Designing a minibinder against a cytoplasmic protein from a Syntrophaceae bacterium

Target sequence: MSQDIDKAIELIKRFSILNNEYNELGERFQQIKERLTEIEFELSEIRNYLYRDRSKEFILDVSAIVNKTIEEDETGEYRKTLHELKEIIDLWLRDYYHYIRYGTNNLSPLKKRS

Starting binder: DEEDEEDEEDEEIYFIAYMFRELMEKLIVKLIELYPGGGSDASKKAIKSIIKFMSRLSNLFESYMKQL

A model of the two together, with the target as the first chain:
């Protein structure tokens, strides 16, 4: 009788410990997701300055290297990966032009004053 | 009361490093997928090509870091 009760208490304690650990990991994962989202927002703000200066040049230089690598690849073994990278780079370039228009349009609606 | 000119250079570094990290991560994943099966000629060529590509990207990234 008491041995069965002692076993049940031990199992409840172990379950409680594991459940707390699982919840703490879940909370930590949510905090990481929130920090990644905040970093992405900060990168978006930085793009107001950097996308016009050096980031377009970097994207274009990367695109050239990717295209050259695709041309040189005779294997086919990672061609899918190369095209996935090219799609990412193409999206970055399209985002650059779209972002410049948004940023420029947000500032450009201000009329010139003489 | 630190000097404030460092912040502008750090912001430019953030975006370039983010892009570099995204590219390198995808290449590293593919390299890991190919490495255990590296007995075939096709896999060996792919591994060499990926390493060469990663070298080109790293050199490009370093070039931009030196300008910044």
């Amino acid at each position: 009788m008491s041995q069965d009760i002692d076993k049940a208490i031990e199992l409840i304690k172990r379950f409680s410990i594991l459940n707390n650990e699982y919840n703490e990991l879940g909370e930590r994962f949510q905090q990481i997701k929130e920090r990644l989202t905040e970093i992405e927002f900060e990168l978006s703000e930085i793009r107001n300055y950097l996308y016009r200066d050096r980031s377009k040049e970097f994207i274009l230089d990367v695109s050239a290297i990717v295209n050259k690598t695709i041309e040189e690849d005779e294997t086919g073994e990672y061609r899918k990966t190369l095209h996935e990278l090219k799609e990412i780079i193409d999206l970055w370039l399209r985002d650059y032009y779209h972002y410049i228009r948004y940023g420029t349009n947000n500032l450009s609606p201000l009329k010139k004053r003489s | 009361d630190e000097e404030d000119e460092e912040d502008e250079e750090d912001e430019e570094i953030y975006f370039i490093a983010y892009m570099f990290r995204e590219l390198m991560e995808k290449l590293i994943v593919k390299l890991i997928e190919l490495y255990p099966g590296g007995g075939s000629d096709a896999s060996k060529k792919a591994i060499k090509s990926i390493i060469k590509f990663m070298s080109r990207l790293s050199n490009l990234f370093e070039s931009y870091m030196k300008q910044l």

None of these binders has been made or tested, so every structure and outcome is a prediction.

What does Tyr64→Leu do to the starting binder? The mutant underperforms in silico. Neither version can be placed reliably on the target, so no contact explains the loss.

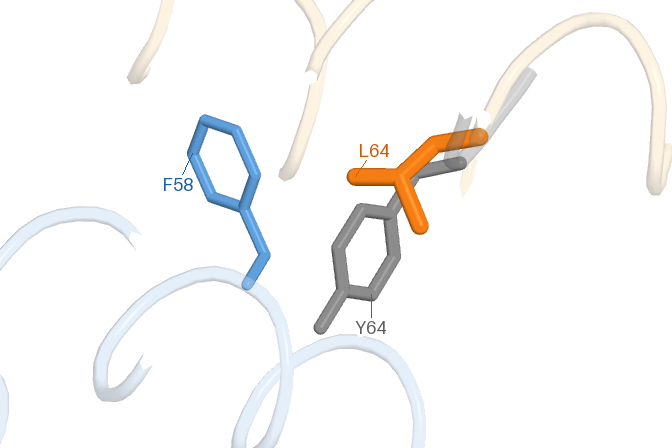
Tyr64→Leu near target Phe58, with the old binder overlaid on the new pose, the old side chain gray, the new one orange and the target blue. Throughout, dashed lines are the polar contacts of just the one model drawn; a bond that most other predictions lack is treated as absent in the text.

How does Gln67→Tyr fare, on the same binder helix? It scores about level with the start. The pose remains uncertain, and Gln67 stays.

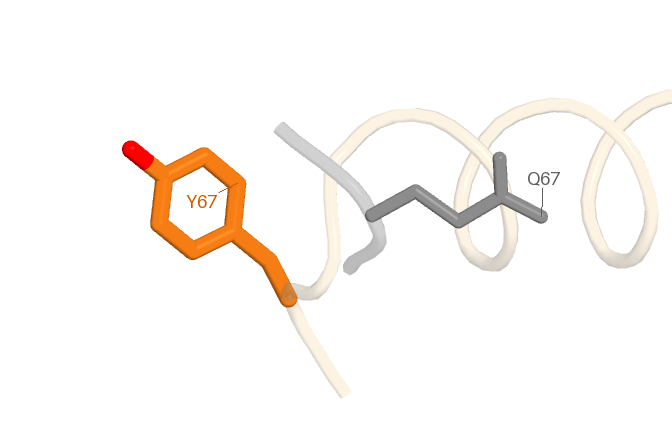
Gln67→Tyr in an overlay, with no target residue near enough to draw.

What about Leu27→Arg together with Ser49→Ala? The pair is inferior to the start by the score. With one substitution in each helix and no dependable pose, neither can be singled out.

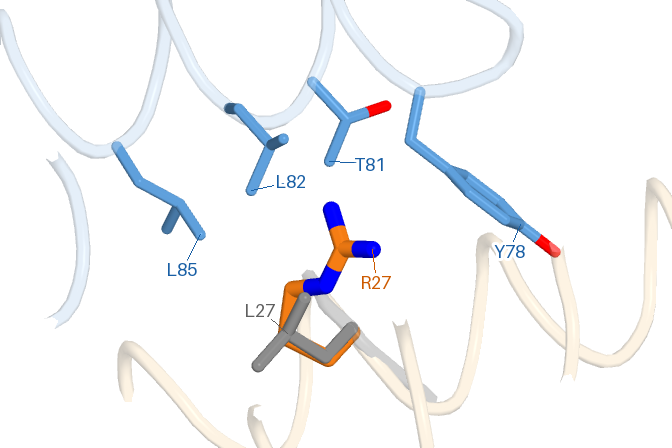
Leu27→Arg in an overlay, beside target Tyr78, Thr81, Leu82 and Leu85.

How do Ile16→Pro and Lys45→Phe compare with the start? They underperform in silico. Proline tends to disrupt helices, which may matter here, but the pose is still unresolved and neither substitution is tried alone.

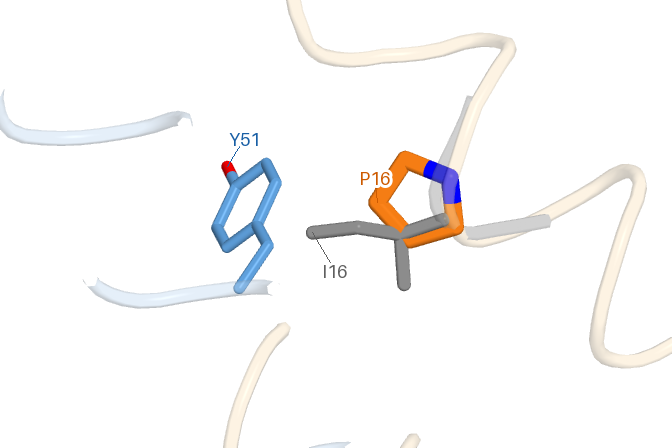
Ile16→Pro in an overlay, near target Tyr51.

What follows from Ser49→Asn with Phe61→Tyr? This mutant outperforms the start in silico and becomes the best design so far. A credible pose now emerges, in which binder Asn49 rests against target Tyr78 and hydrogen-bonds to it, while binder Tyr61 meets target Leu18. Either substitution could be responsible, and both carry forward.

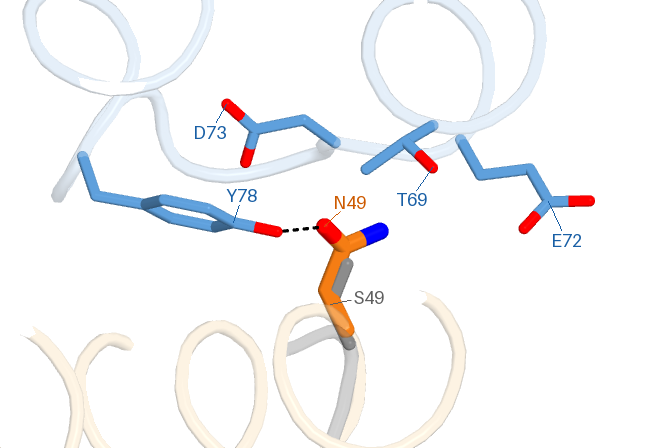
Ser49→Asn in an overlay, with target Thr69, Glu72, Asp73 and Tyr78.

What happens when Lys26→Phe is added? By the score, the mutant is inferior to the best design so far. The lysine lay against target Leu85 and Ile88, and with phenylalanine the pose becomes uncertain. A flexible chain with a charged tip may fit beside these hydrophobic residues better than a rigid ring.

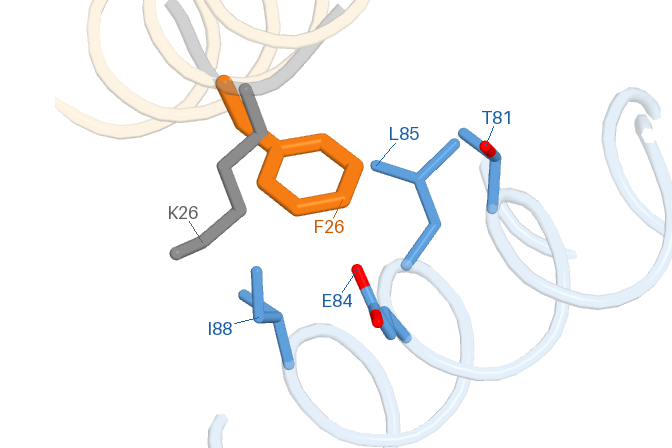
Lys26→Phe beside target Thr81, Glu84, Leu85 and Ile88.

And Asn59→Trp? It underperforms by a wide margin in silico. Binder Asn59 hydrogen-bonded to target Arg14, whereas the mutant has no trustworthy placement. The spot probably suits a small polar group better than a bulky indole.

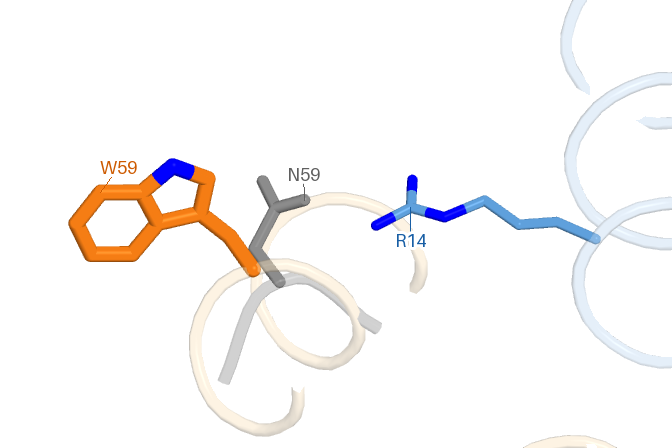
Asn59→Trp near target Arg14, with the mutant overlaid on the earlier pose.

Where do Ala42→Val and Met54→Phe lead? The result is far inferior by the score. Binder Ala42 sat against target Thr75 and binder Met54 against target Leu11, and the pose is now in doubt. Either larger side chain might crowd its site.

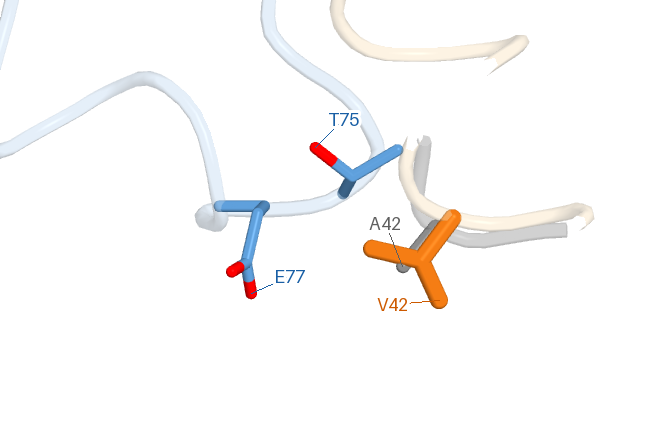
Ala42→Val beside target Thr75 and Glu77.

What comes of Asp7→Glu with Leu68→Phe? The mutant outperforms the best design so far in silico and takes its place. Like the aspartate, binder Glu7 touches target Ile32 and forms a salt bridge with target Arg35. Binder Phe68 lies against target Arg54 as the leucine did, and binder Glu12 gains a salt bridge to that arginine. An aromatic ring may suit the arginine's flat charged group, but the credit cannot be divided.

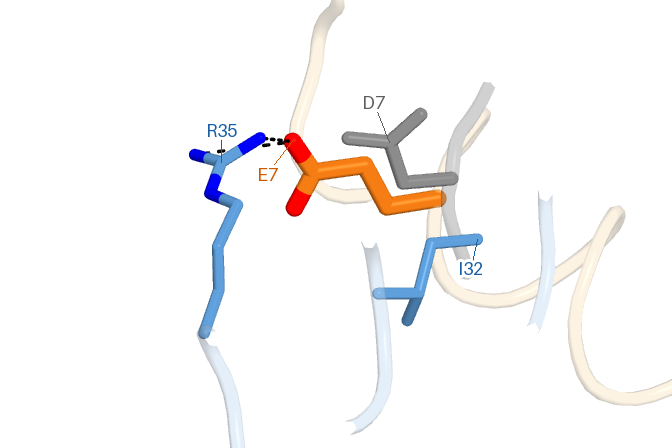
Asp7→Glu with target Ile32 and Arg35.

How does the design respond to Gly37→Lys and Ala46→Ser? It underperforms heavily in silico. Binder loop position 37 has no lasting target contact either way. Binder Ala46 touched target Glu77, while the serine hydrogen-bonds to target Thr75. Elsewhere, binder Ile50 loses its backbone hydrogen bond to target Tyr78, and binder Leu57 leaves target Val62. The second helix may have shifted, through either the serine or the loss of a flexible glycine.

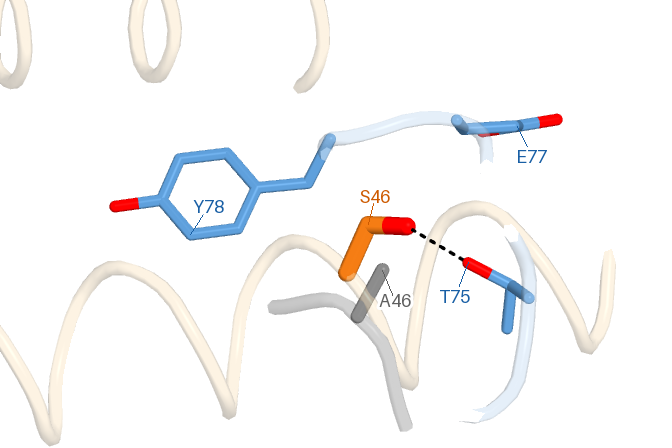
Ala46→Ser with target Thr75, Glu77 and Tyr78.

What is the effect of Phe53→Leu? The mutant is superior by the score and becomes the best design so far. The phenylalanine pressed against target Ile65, Val66, Thr69, Leu82 and Leu85, and the leucine only grazes most of that patch. Binder Phe15 now reaches target Ser55, binder Leu23 meets target Leu85, and binder Lys30 hydrogen-bonds to the backbone of target Glu77. The hydrogen bonds from binder Asn49 and Ile50 to target Tyr78 go, as does binder Ala42's contact with target Thr75. The smaller side chain may let the first helix settle closer.

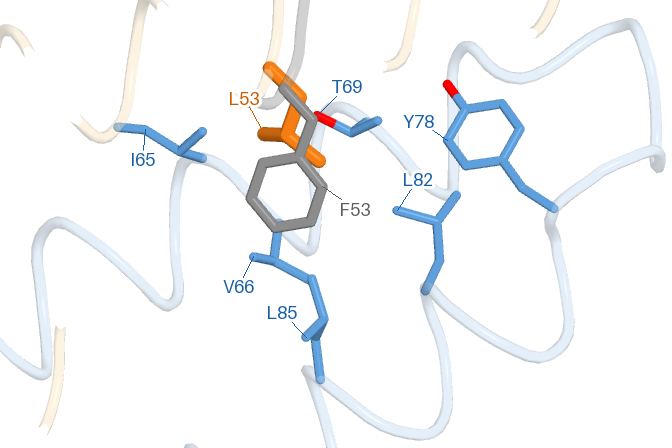
Phe53→Leu among target Ile65, Val66, Thr69, Tyr78, Leu82 and Leu85.

What does Phe15→Trp change? In silico it roughly ties with the best design so far. The larger ring trades target Ser55 for Pro109, and binder Tyr14 loses target Leu25. The extra bulk brings no evident benefit, so Phe15 stays.

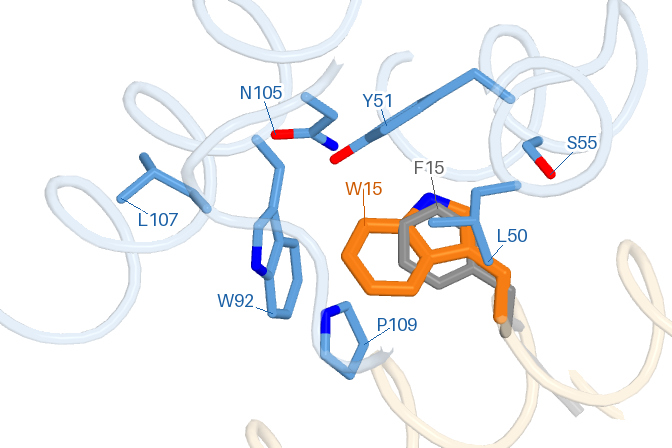
Phe15→Trp with nearby target residues including Ser55, Trp92 and Pro109.

How do Phe20→Leu and Gln67→Lys perform together? They are inferior by the score. Binder Phe20 reached target Leu18, but the leucine finds no stable partner. Binder Lys67 merely brushes target Arg54, as the glutamine did, along with Glu57. Binder Tyr14, Leu23 and Lys44 lose target Phe29, Val62 and Met1, respectively. Reduced hydrophobic contact is a plausible cause, though the lysine may contribute.

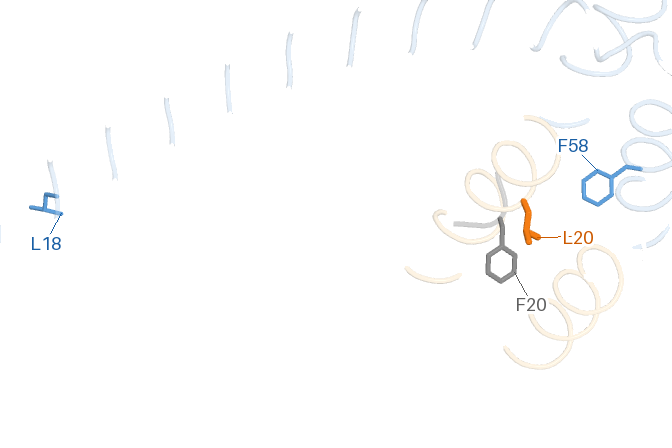
Phe20→Leu near target Leu18 and Phe58.

What about Lys30→Ala with Tyr64→His? This mutant greatly underperforms in silico. Binder Ala30 still touches target Thr81 but gives up Tyr78 and the hydrogen bond to the Glu77 backbone. Binder His64 keeps the tyrosine's contacts with target Glu57 and Phe58 and its hydrogen bond to Asp61, yet loses the bonds to the Glu57 and Phe58 backbone. Other contacts come and go, but both shorter side chains forfeit backbone hydrogen bonds, which may explain the drop.

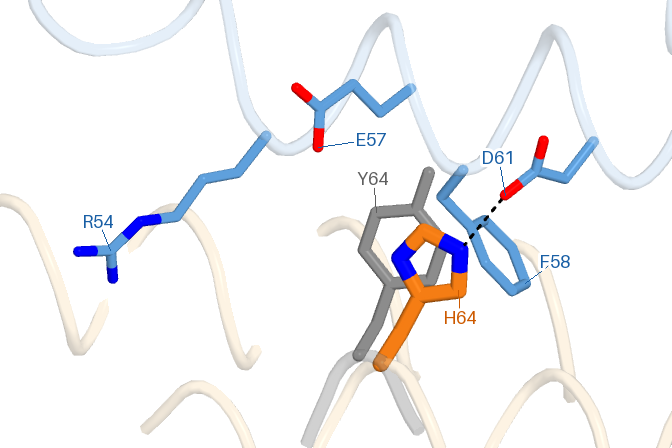
Tyr64→His with target Arg54, Glu57, Phe58 and Asp61.

How does Arg21→Ile compare? The score is essentially unchanged, and Arg21 is kept. Isoleucine retains the contacts with target Phe15 and Tyr22 but cannot hydrogen-bond to target Asn19, suggesting that this bond is dispensable or offset by shifts elsewhere.

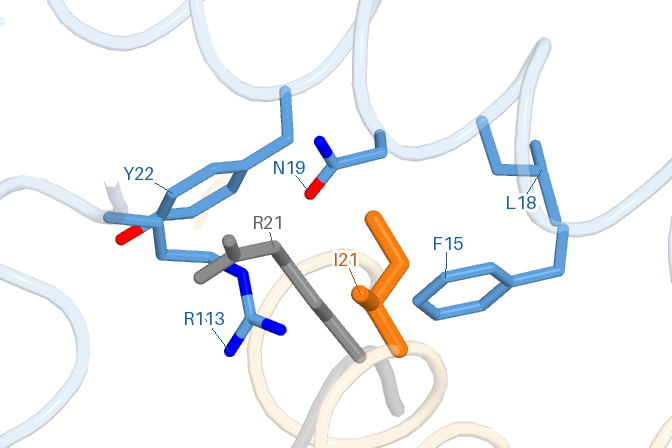
Arg21→Ile with target Phe15, Leu18, Asn19, Tyr22 and Arg113.

What does Glu12→Gln bring? It outperforms the best design so far in silico and is carried forward. The salt bridge to target Arg54 gives way to a hydrogen bond with that residue's backbone and contacts with target Asp53 and Ser55. A neutral amide can donate hydrogen bonds and probably sits more comfortably beside the acidic Asp53. Binder Phe15 also gains target Tyr99, and binder Tyr64 settles against target Arg54 and Asp61, though it loses its bond to the Phe58 backbone.

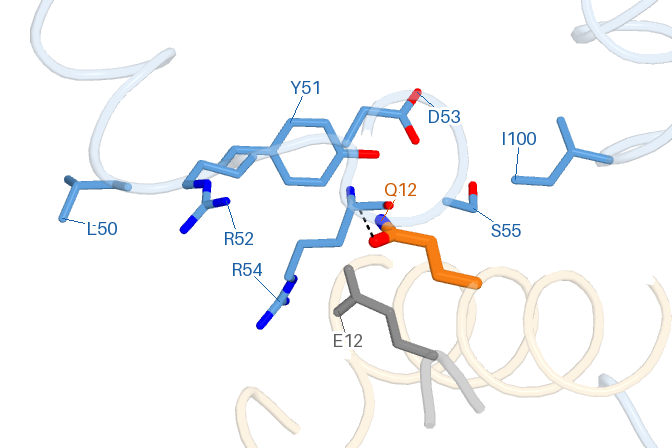
Glu12→Gln with nearby target residues including Asp53, Arg54 and Ser55.

And Tyr18→Ala with Ala46→Ser? The mutant is far inferior by the score. Binder Tyr18 lay against target Leu107, while the alanine touches target Tyr22 instead. Binder Ser46 hydrogen-bonds to target Thr75 and keeps Tyr78 but loses Glu77. Binder Glu22 gains a hydrogen bond to target Trp92, yet binder Gln12, Phe15 and Leu23 lose target Ser55, Ile100 and Ile89, respectively. Serine at 46 has now accompanied a large drop twice, making it suspect, though it is never tried alone.

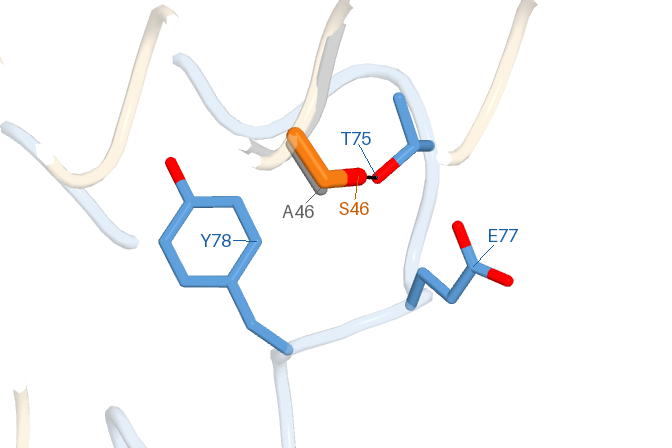
Ala46→Ser in an overlay, with target Thr75, Glu77 and Tyr78.

Which design is best overall? It carries Asp7→Glu, Glu12→Gln, Ser49→Asn, Phe53→Leu, Phe61→Tyr and Leu68→Phe, far outperforms the start in silico, and has a confidently predicted interface.

Final binder: DEEDEEEEEDEQIYFIAYMFRELMEKLIVKLIELYPGGGSDASKKAIKNIIKLMSRLSNLYESYMKQF

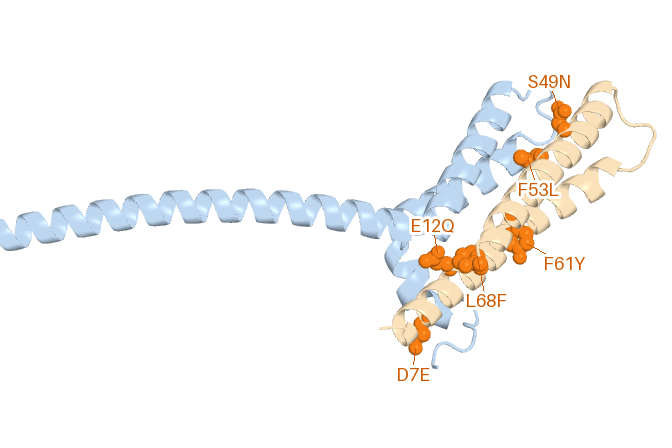
The final complex, with the target pale blue, the binder pale orange and side chains that differ from the start as orange spheres.

What does this target want from a binder? The predictions favor hydrophobic side chains along the first helix: aromatics at binder positions 14, 15 and 18 against target Tyr96, Tyr99, Ile100, Thr104 and Leu107, and binder Ile16, Met19, Leu23 and Leu27 across the surface formed by target Phe58, Val62, Leu85, Ile89 and Trp92. On the second helix, binder Ala46, Asn49 and Ile50 gather at target Tyr78, binder Leu57 and Leu60 cover target Val62, and leucine is preferred to phenylalanine at 53.

Around that core, the models favor binder Lys26 along target Leu85 and Ile88, and side chains that reach the target's backbone: Gln12 to Arg54, Lys30 to Glu77 and Tyr64 to Glu57. They disfavor phenylalanine at binder position 26, tryptophan at 59 and leucine at 64. Serine at 46, proline at 16, added bulk at 42 or 54, and shorter side chains at 18, 20 or 30 also look unwise, though that evidence comes only from paired substitutions.